User: The target is a cytochrome c domain-containing protein.

Target sequence: MKTMNHLHVLAFLGLVASMMTFNASAASEIDARHFANGKAKYTQLCRVCHGDKGHGDGPTSASLPHKPANIANKLNGFFASPSSLADDILEGNVEQGMPTWKGTITKQDALDILWYVDSIQ

Starting nanobody, numbered sequentially along the chain: QVQLVESGGGLVQAGGSLRLSCAASGFTFIYYSIGWYRQAPGKQRELVAAIIGFSRTYYADFVEGRFTISRGNAKNTVYLQMNSLSVEDTAVYYCATEANYGGSKRGIYWGQGTQVTVSS

Folding the sequences together gives this model.
Amino acid sequence: MKTMNHLHVLAFLGLVASMMTFNASAASEIDARHFANGKAKYTQLCRVCHGDKGHGDGPTSASLPHKPANIANKLNGFFASPSSLADDILEGNVEQGMPTWKGTITKQDALDILWYVDSIQ
Amino acid sequence: QVQLVESGGGLVQAGGSLRLSCAASGFTFIYYSIGWYRQAPGKQRELVAAIIGFSRTYYADFVEGRFTISRGNAKNTVYLQMNSLSVEDTAVYYCATEANYGGSKRGIYWGQGTQVTVSS
Repeated sequence: MKTMNHLHVLAFLGLVASMMTFNASAASEIDARHFANGKAKYTQLCRVCHGDKGHGDGPTSASLPHKPANIANKLNGFFASPSSLADDILEGNVEQGMPTWKGTITKQDALDILWYVDSIQ
Repeated sequence: QVQLVESGGGLVQAGGSLRLSCAASGFTFIYYSIGWYRQAPGKQRELVAAIIGFSRTYYADFVEGRFTISRGNAKNTVYLQMNSLSVEDTAVYYCATEANYGGSKRGIYWGQGTQVTVSS
């Protein structure tokens, strides 16, 4: 009976996995910080109007004078940089029911919000 | 400040391939819509391909599946892989990004360009 081959196979697979995880882990940590910040800020400040997926269908959306923007669609707009969309978030649109966020969040916070929304589509 | 540097142009025979590179210094492209434009002598500059938002790609109709735009994740570099080149693809190719700070949308920042010459 040969029962030793499974142990050697697992050892080789473990080595390959270690090399792959080492090369990817720094990029994953950077993305994880931006995702976590974006998720926290979106949940706290945006979700009530823009909804769980950023589609403009949050629980208070029917009470607003205009439907909140579909953020996912904005991110797929032709020639719309995330940087420019982040500026739009900071400016807000008070007449349409979107608060001015300048002074409350940073531009990086707005970029992280956009990154979070994009990542959950 | 945005700085864009193109490379990878040159002389190639029809049917050949080139890979153009656009490097940004000092920051990450992922927050910027970025694209490749081209200008042949006596013609207007025209969009070839773009990355919009974080991930959406766009190609002009004349590309017809021959070109692929992509990002180098860790390198602040955008590539244009150009295959099945024809004489009509001869042009100066420019990397460009849409950028705006200070509220109003301000427009497109351009690199210096790289010459692509396709010989028959």

All structures and binding outcomes here are predictions, with no measurements behind them.

Does the Y101K variant hold on to the target more tightly?

Advisor: Seemingly yes; its predicted grip tightens. Neither tyrosine nor lysine at this position in the binder's CDR3 loop keeps a steady contact with the target, so the contacts don't explain the gain. This variant becomes the working design.

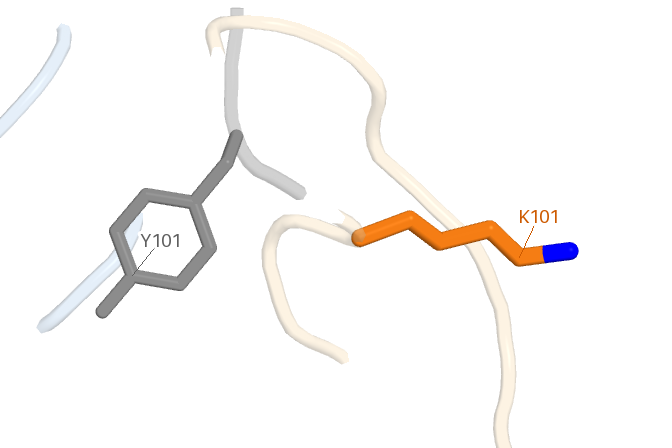
Y101K, with the old binder overlaid on the new pose, shows the old side chain in gray and the new in orange; target residues, blue in other close-ups, are too distant to appear. The close-ups each come from a single predicted structure, whose polar contacts are dashed; only those that persist from model to model count as bonds in the text.

User: Could Y31I with S104D weaken the interaction?

Advisor: Yes, it is predicted to weaken it greatly, and no reliable bound structure emerges. In CDR1, Tyr31 makes a backbone hydrogen bond with target Ser83, bonds to Gln108 and rests against Leu111. Isoleucine lacks its ring and hydroxyl, which may matter, though the swap at binder Ser104, which has no steady contact, could also contribute.

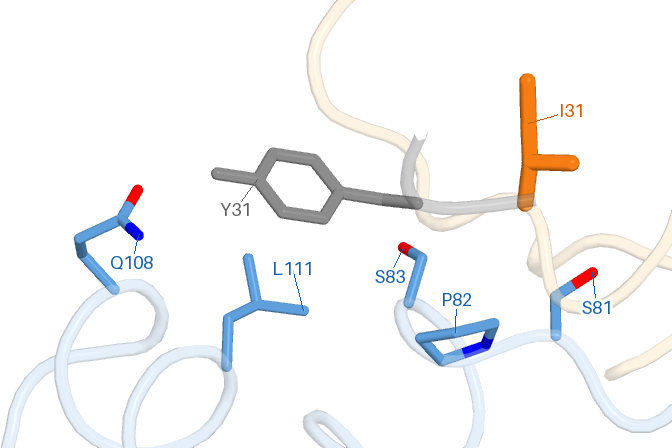
Y31I, overlaid on the earlier pose, beside target Ser83, Gln108 and Leu111.

User: After I52W, does the nanobody bind more or less avidly?

Advisor: Less avidly, the prediction suggests. In CDR2, Ile52 lies against target Asn76 and Phe78. Tryptophan reaches Phe78, Phe79 and Ala80 and bonds to the Gly77 backbone, while binder Gly53 gains a backbone bond to Ala80. But binder Tyr32, Ser33 and Glu98 lose contacts with target Ser81, so the bulky ring probably displaces its neighbours.

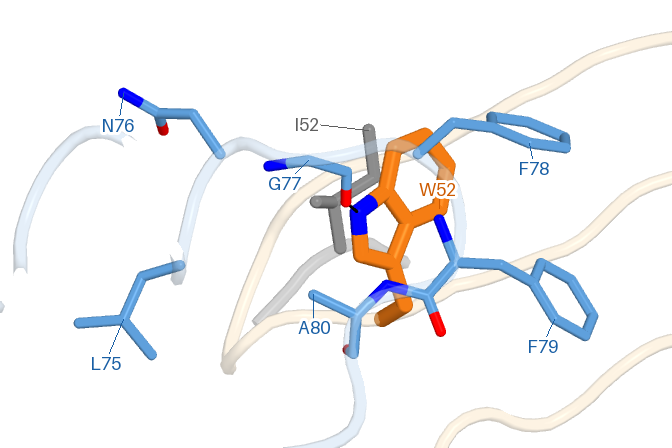
I52W beside target Asn76 through Ala80.

User: Does F54Y tighten the hold?

Advisor: Seemingly not; the modelled grip loosens sharply. Binder Phe54 sits among target Leu75, Pro82, Leu114, Trp115 and Asp118. Tyrosine loses Leu75 and adds a hydrogen bond to the Leu111 backbone, which may not repay the cost of fitting a hydroxyl into this largely hydrophobic pocket.

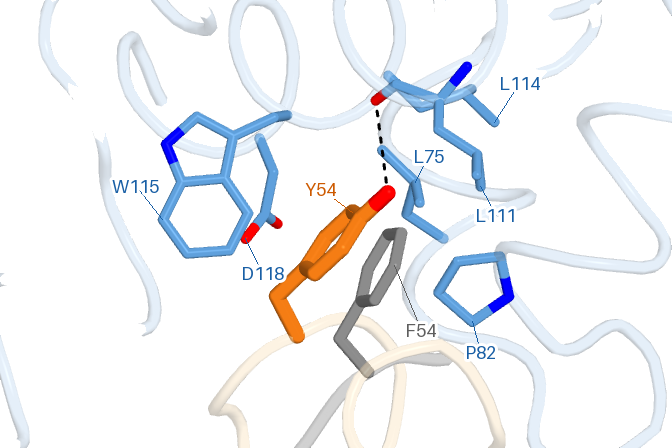
F54Y among target Pro82, Leu111, Leu114 and Trp115.

User: Could I30M with Y32I weaken binding?

Advisor: Yes, predicted binding falls steeply, leaving the binder's placement uncertain. In the working design, Ile30 leans on target Trp115, while Tyr32 covers target Ser81 and Ser83 and hydrogen-bonds to the latter. Isoleucine has no polar side chain, and methionine is more flexible than the residue it replaces; either swap could be responsible.

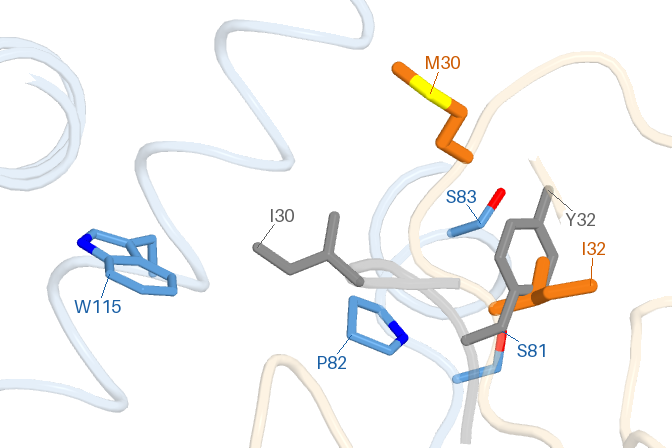
Y32I and I30M near target Ser81, Ser83 and Trp115.

User: After R106Y, is binding more or less avid?

Advisor: Far less avid, by prediction, with no dependable pose. In CDR3, Arg106 forms a salt bridge with target Asp88, touches Ser84 and bonds to its backbone. Neutral tyrosine cannot replace that charge pairing, a plausible cause.

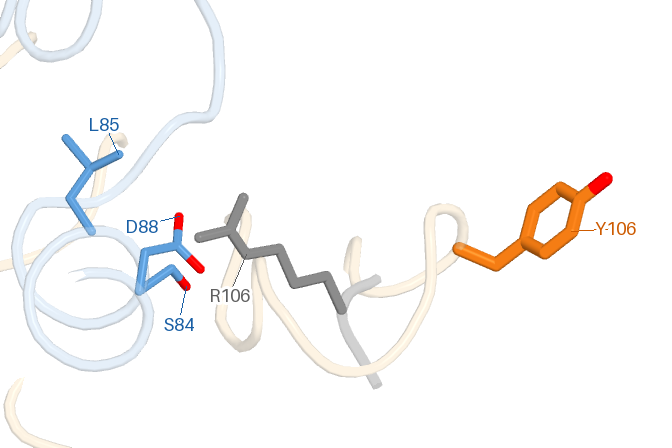
R106Y, overlaid on the earlier pose, near target Ser84 and Asp88.

User: Does the E98R variant grip more tightly?

Advisor: Seemingly not; its computed grip is much looser and its position unresolved. Binder Glu98 lies against target Phe79 and hydrogen-bonds with Ser81 and Ser84. Arginine is longer, and its side chain donates hydrogen bonds where glutamate accepts them, so it probably fits poorly here.

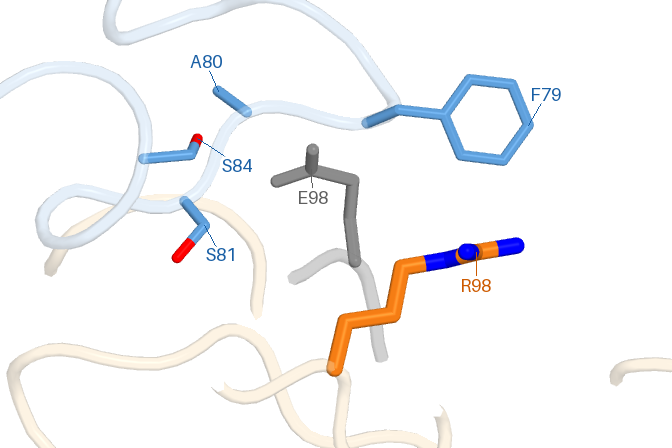
E98R beside target Phe79, Ser81 and Ser84.

User: Could R56H weaken the interaction?

Advisor: Unlikely; it is expected to stay similar. In CDR2, Arg56 hydrogen-bonds to target Asn76 and forms a salt bridge with Asp118, whereas histidine only grazes Asn76. Those bonds therefore look dispensable, though the working design keeps arginine.

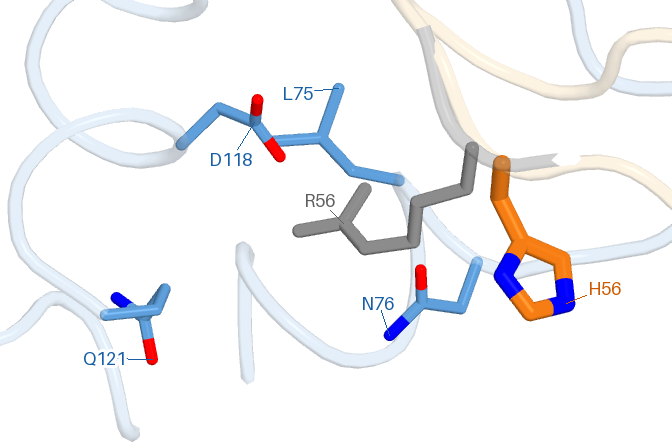
R56H near target Asn76 and Asp118.

User: After I52L, does the nanobody bind more or less avidly?

Advisor: Apparently neither; predicted binding looks unchanged. Leucine gives up target Asn76 but stays against Phe78, suggesting that a medium aliphatic side chain is enough. Binder Ile52 stays.

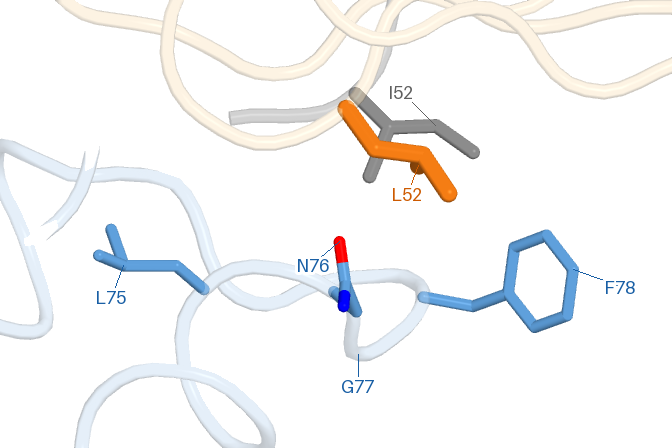
I52L beside target Asn76 and Phe78.

User: Does S33N give a tighter hold?

Advisor: Seemingly yes; predicted binding improves. Binder Ser33 holds target Ser81 through a backbone hydrogen bond. Asparagine keeps it, nestles against Phe78 and Ser81, and bonds to the Gly77 and Phe78 backbones, so its longer amide seems to suit this loop. Elsewhere, binder Ile108 gains contact with target Phe78, while Phe54 loses target Leu75 and Arg106 loses its bond to target Ser84. The working design takes S33N.

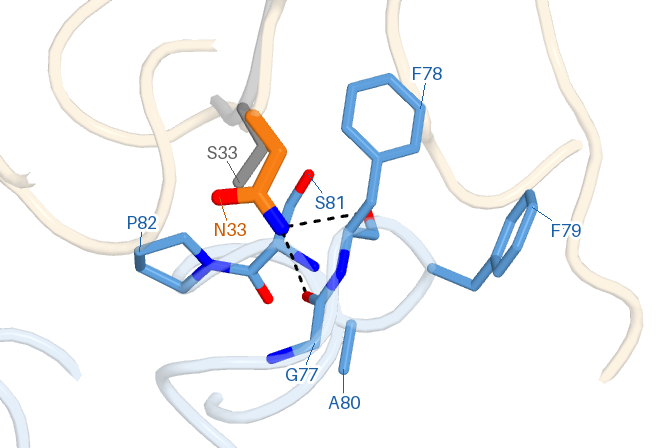
S33N beside target Gly77, Phe78 and Ser81.

User: Could I34T with E98P weaken the interaction?

Advisor: Unlikely; the pair is predicted to strengthen it. Binder position 34 only brushes target Phe78 either way. Pro98 sheds glutamate's side-chain bonds, keeps the backbone bond to target Ser81, and meets Phe78 as well as Phe79. Binder Asn100 picks up a bond to target Ser84, while Ile108 leaves Phe78. Proline's rigid, nonpolar ring may suit the aromatic pair, but neither swap is seen alone. Both are carried forward.

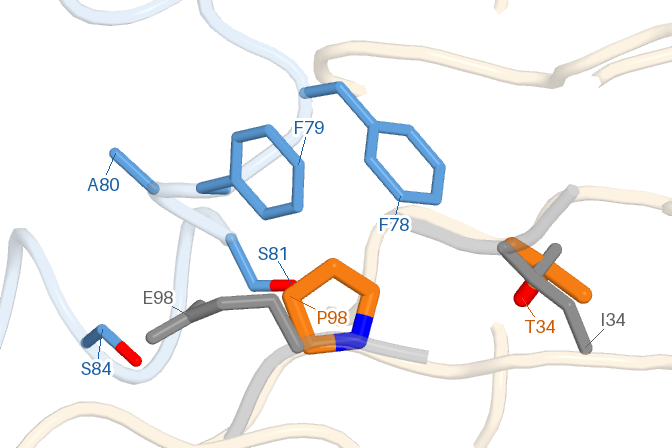
E98P and I34T near target Phe78, Phe79 and Ser81.

User: After N100D, is binding more or less avid?

Advisor: Less avid, as modelled. Binder Asn100 hydrogen-bonds to target Ser84 and Asp87. Aspartate loses those bonds and puts a negative charge beside Asp87, so repulsion is a likely cause.

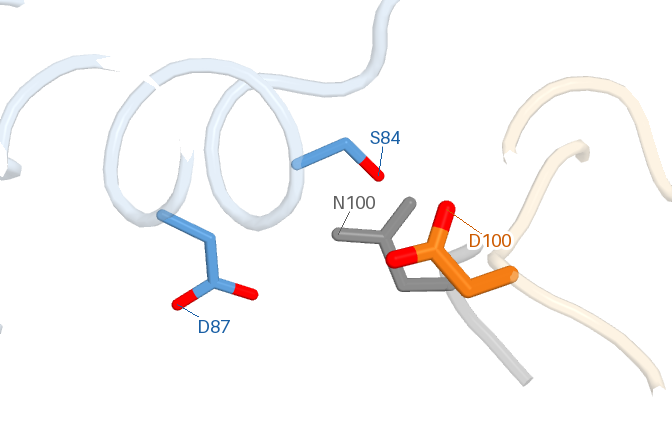
N100D beside target Ser84 and Asp87.

User: Does Y31M with T34F hold on more tightly?

Advisor: Seemingly not; the predicted hold is far weaker. Binder Met31 keeps the backbone bond with target Ser83 and the contact with Leu111, but loses Gln108. Binder Tyr32, Pro98 and Asn100 also lose hydrogen bonds, to target Ser83, Ser81 and Asp87 respectively. Phe34, like threonine, hardly reaches target Phe78, yet its bulk might distort the binder, so either swap could matter.

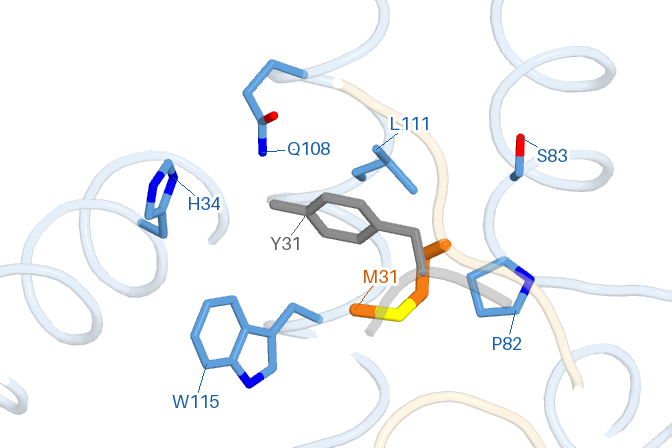
Y31M near target Ser83, Gln108 and Leu111.

User: Could G53L weaken binding?

Advisor: Yes, a large loss is predicted. Binder Gly53 skims target Leu75 and Pro82, and leucine presses against Leu75. That added contact doesn't explain the loss; CDR2 may need glycine's small size or backbone freedom.

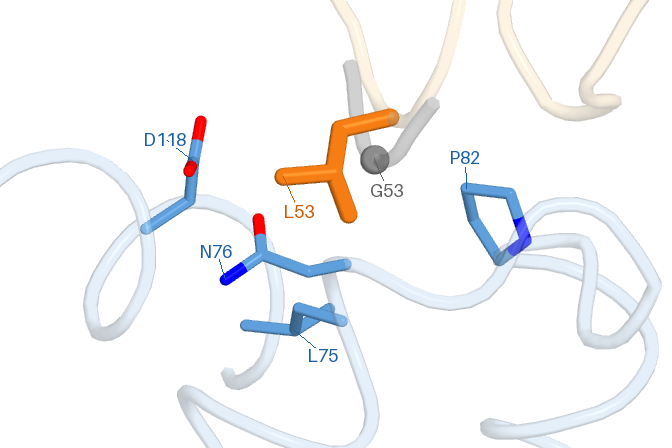
G53L beside target Leu75 and Pro82.

User: After R56K, does the nanobody bind more or less avidly?

Advisor: Apparently neither; computed binding is about the same. Lysine keeps the hydrogen bond to target Asn76 and the salt bridge with Asp118, losing the bond to the Leu75 backbone. It seems a fair substitute, but binder Arg56 stays.

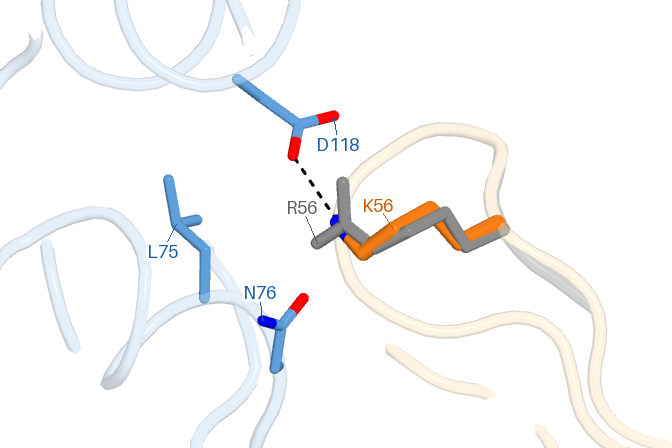
R56K near target Leu75, Asn76 and Asp118.

User: Does F54S tighten the grip?

Advisor: Seemingly not; the predicted grip loosens drastically, with no trustworthy bound arrangement. Small, polar serine probably leaves unfilled the pocket that binder Phe54 occupies among target Pro82, Leu114, Trp115 and Asp118.

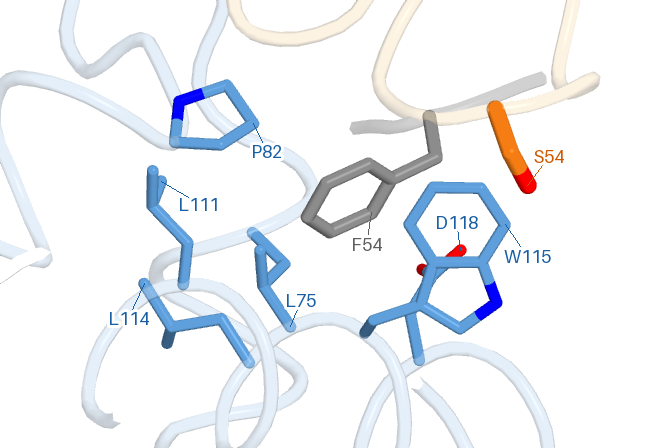
F54S, overlaid on the earlier pose, among target Pro82, Leu114 and Trp115.

User: Could I108V weaken the interaction?

Advisor: Unlikely; it is expected to stay similar. Both side chains rest on target Phe79, so isoleucine's extra carbon seems to add little. The working design keeps Ile108.

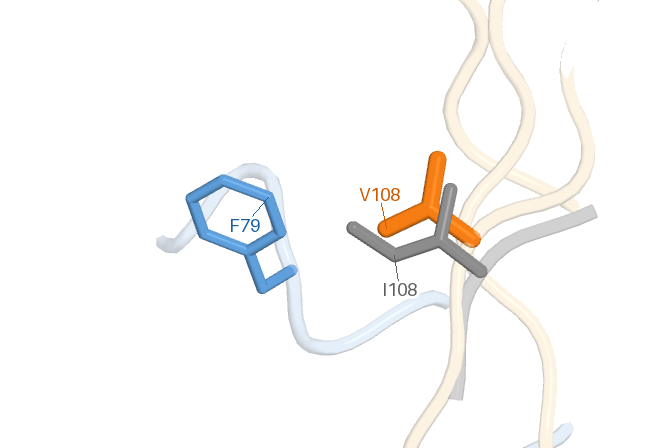
I108V beside target Phe79.

User: After R56Y, is binding more or less avid?

Advisor: Less avid, by prediction. Tyrosine loses arginine's links to target Leu75, Asn76 and Asp118 and finds no lasting replacement, although binder Ile52 gains contact with target Gly77. Histidine also gives up the salt bridge without penalty, so tyrosine's larger ring may be the trouble.

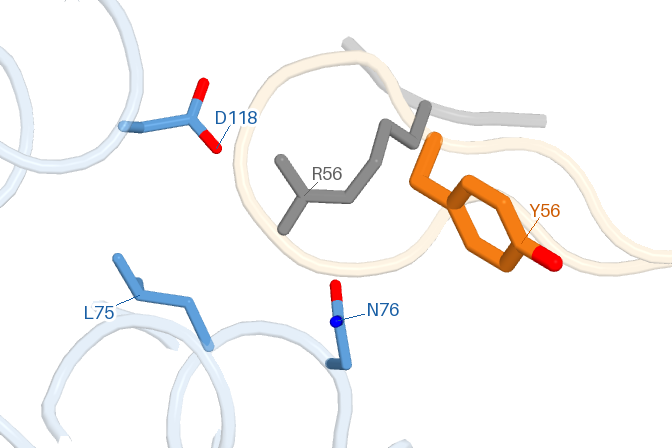
R56Y near target Leu75, Asn76 and Asp118.

User: Which design comes out best, and what does this target want from a binder?

Advisor: The working design with S33N, I34T, E98P and Y101K, which is predicted to bind far better than the start and has a confidently modelled interface.

Its sequence: QVQLVESGGGLVQAGGSLRLSCAASGFTFIYYNTGWYRQAPGKQRELVAAIIGFSRTYYADFVEGRFTISRGNAKNTVYLQMNSLSVEDTAVYYCATPANKGGSKRGIYWGQGTQVTVSS

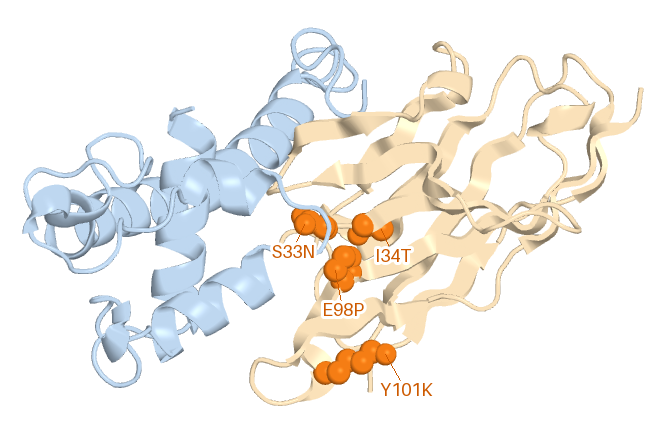
The final complex, with the target pale blue, the binder pale orange and the changed side chains as orange spheres.

The predictions favor a binder that grips the target's Gly77 to Ser81 loop by both backbone and side chains. Binder Asn33 supplies an amide for the backbone, while Tyr37, Ala50, Ile52, Pro98 and Ile108 surround target Phe78 and Phe79. Medium aliphatic residues suit binder positions 52 and 108, and proline suits 98 in company with Thr34.

Along the target's helices, they favor binder Phe54 in the hydrophobic pocket with Gly53 beside it, Ile30 against target Trp115, and Tyr31 and Tyr32 around target Ser83, though these CDR1 residues are only swapped in paired variants. The target's acidic Asp87 and Asp88 are matched by the binder's neutral Asn100 and positive Arg106. Binder position 56 accepts arginine, lysine or histidine.

In the binder, the predictions disfavor large rings at 52 and 56, bulk at 53, tyrosine or serine at 54, arginine at 98, negative charge at 100 and tyrosine in place of the charge at 106.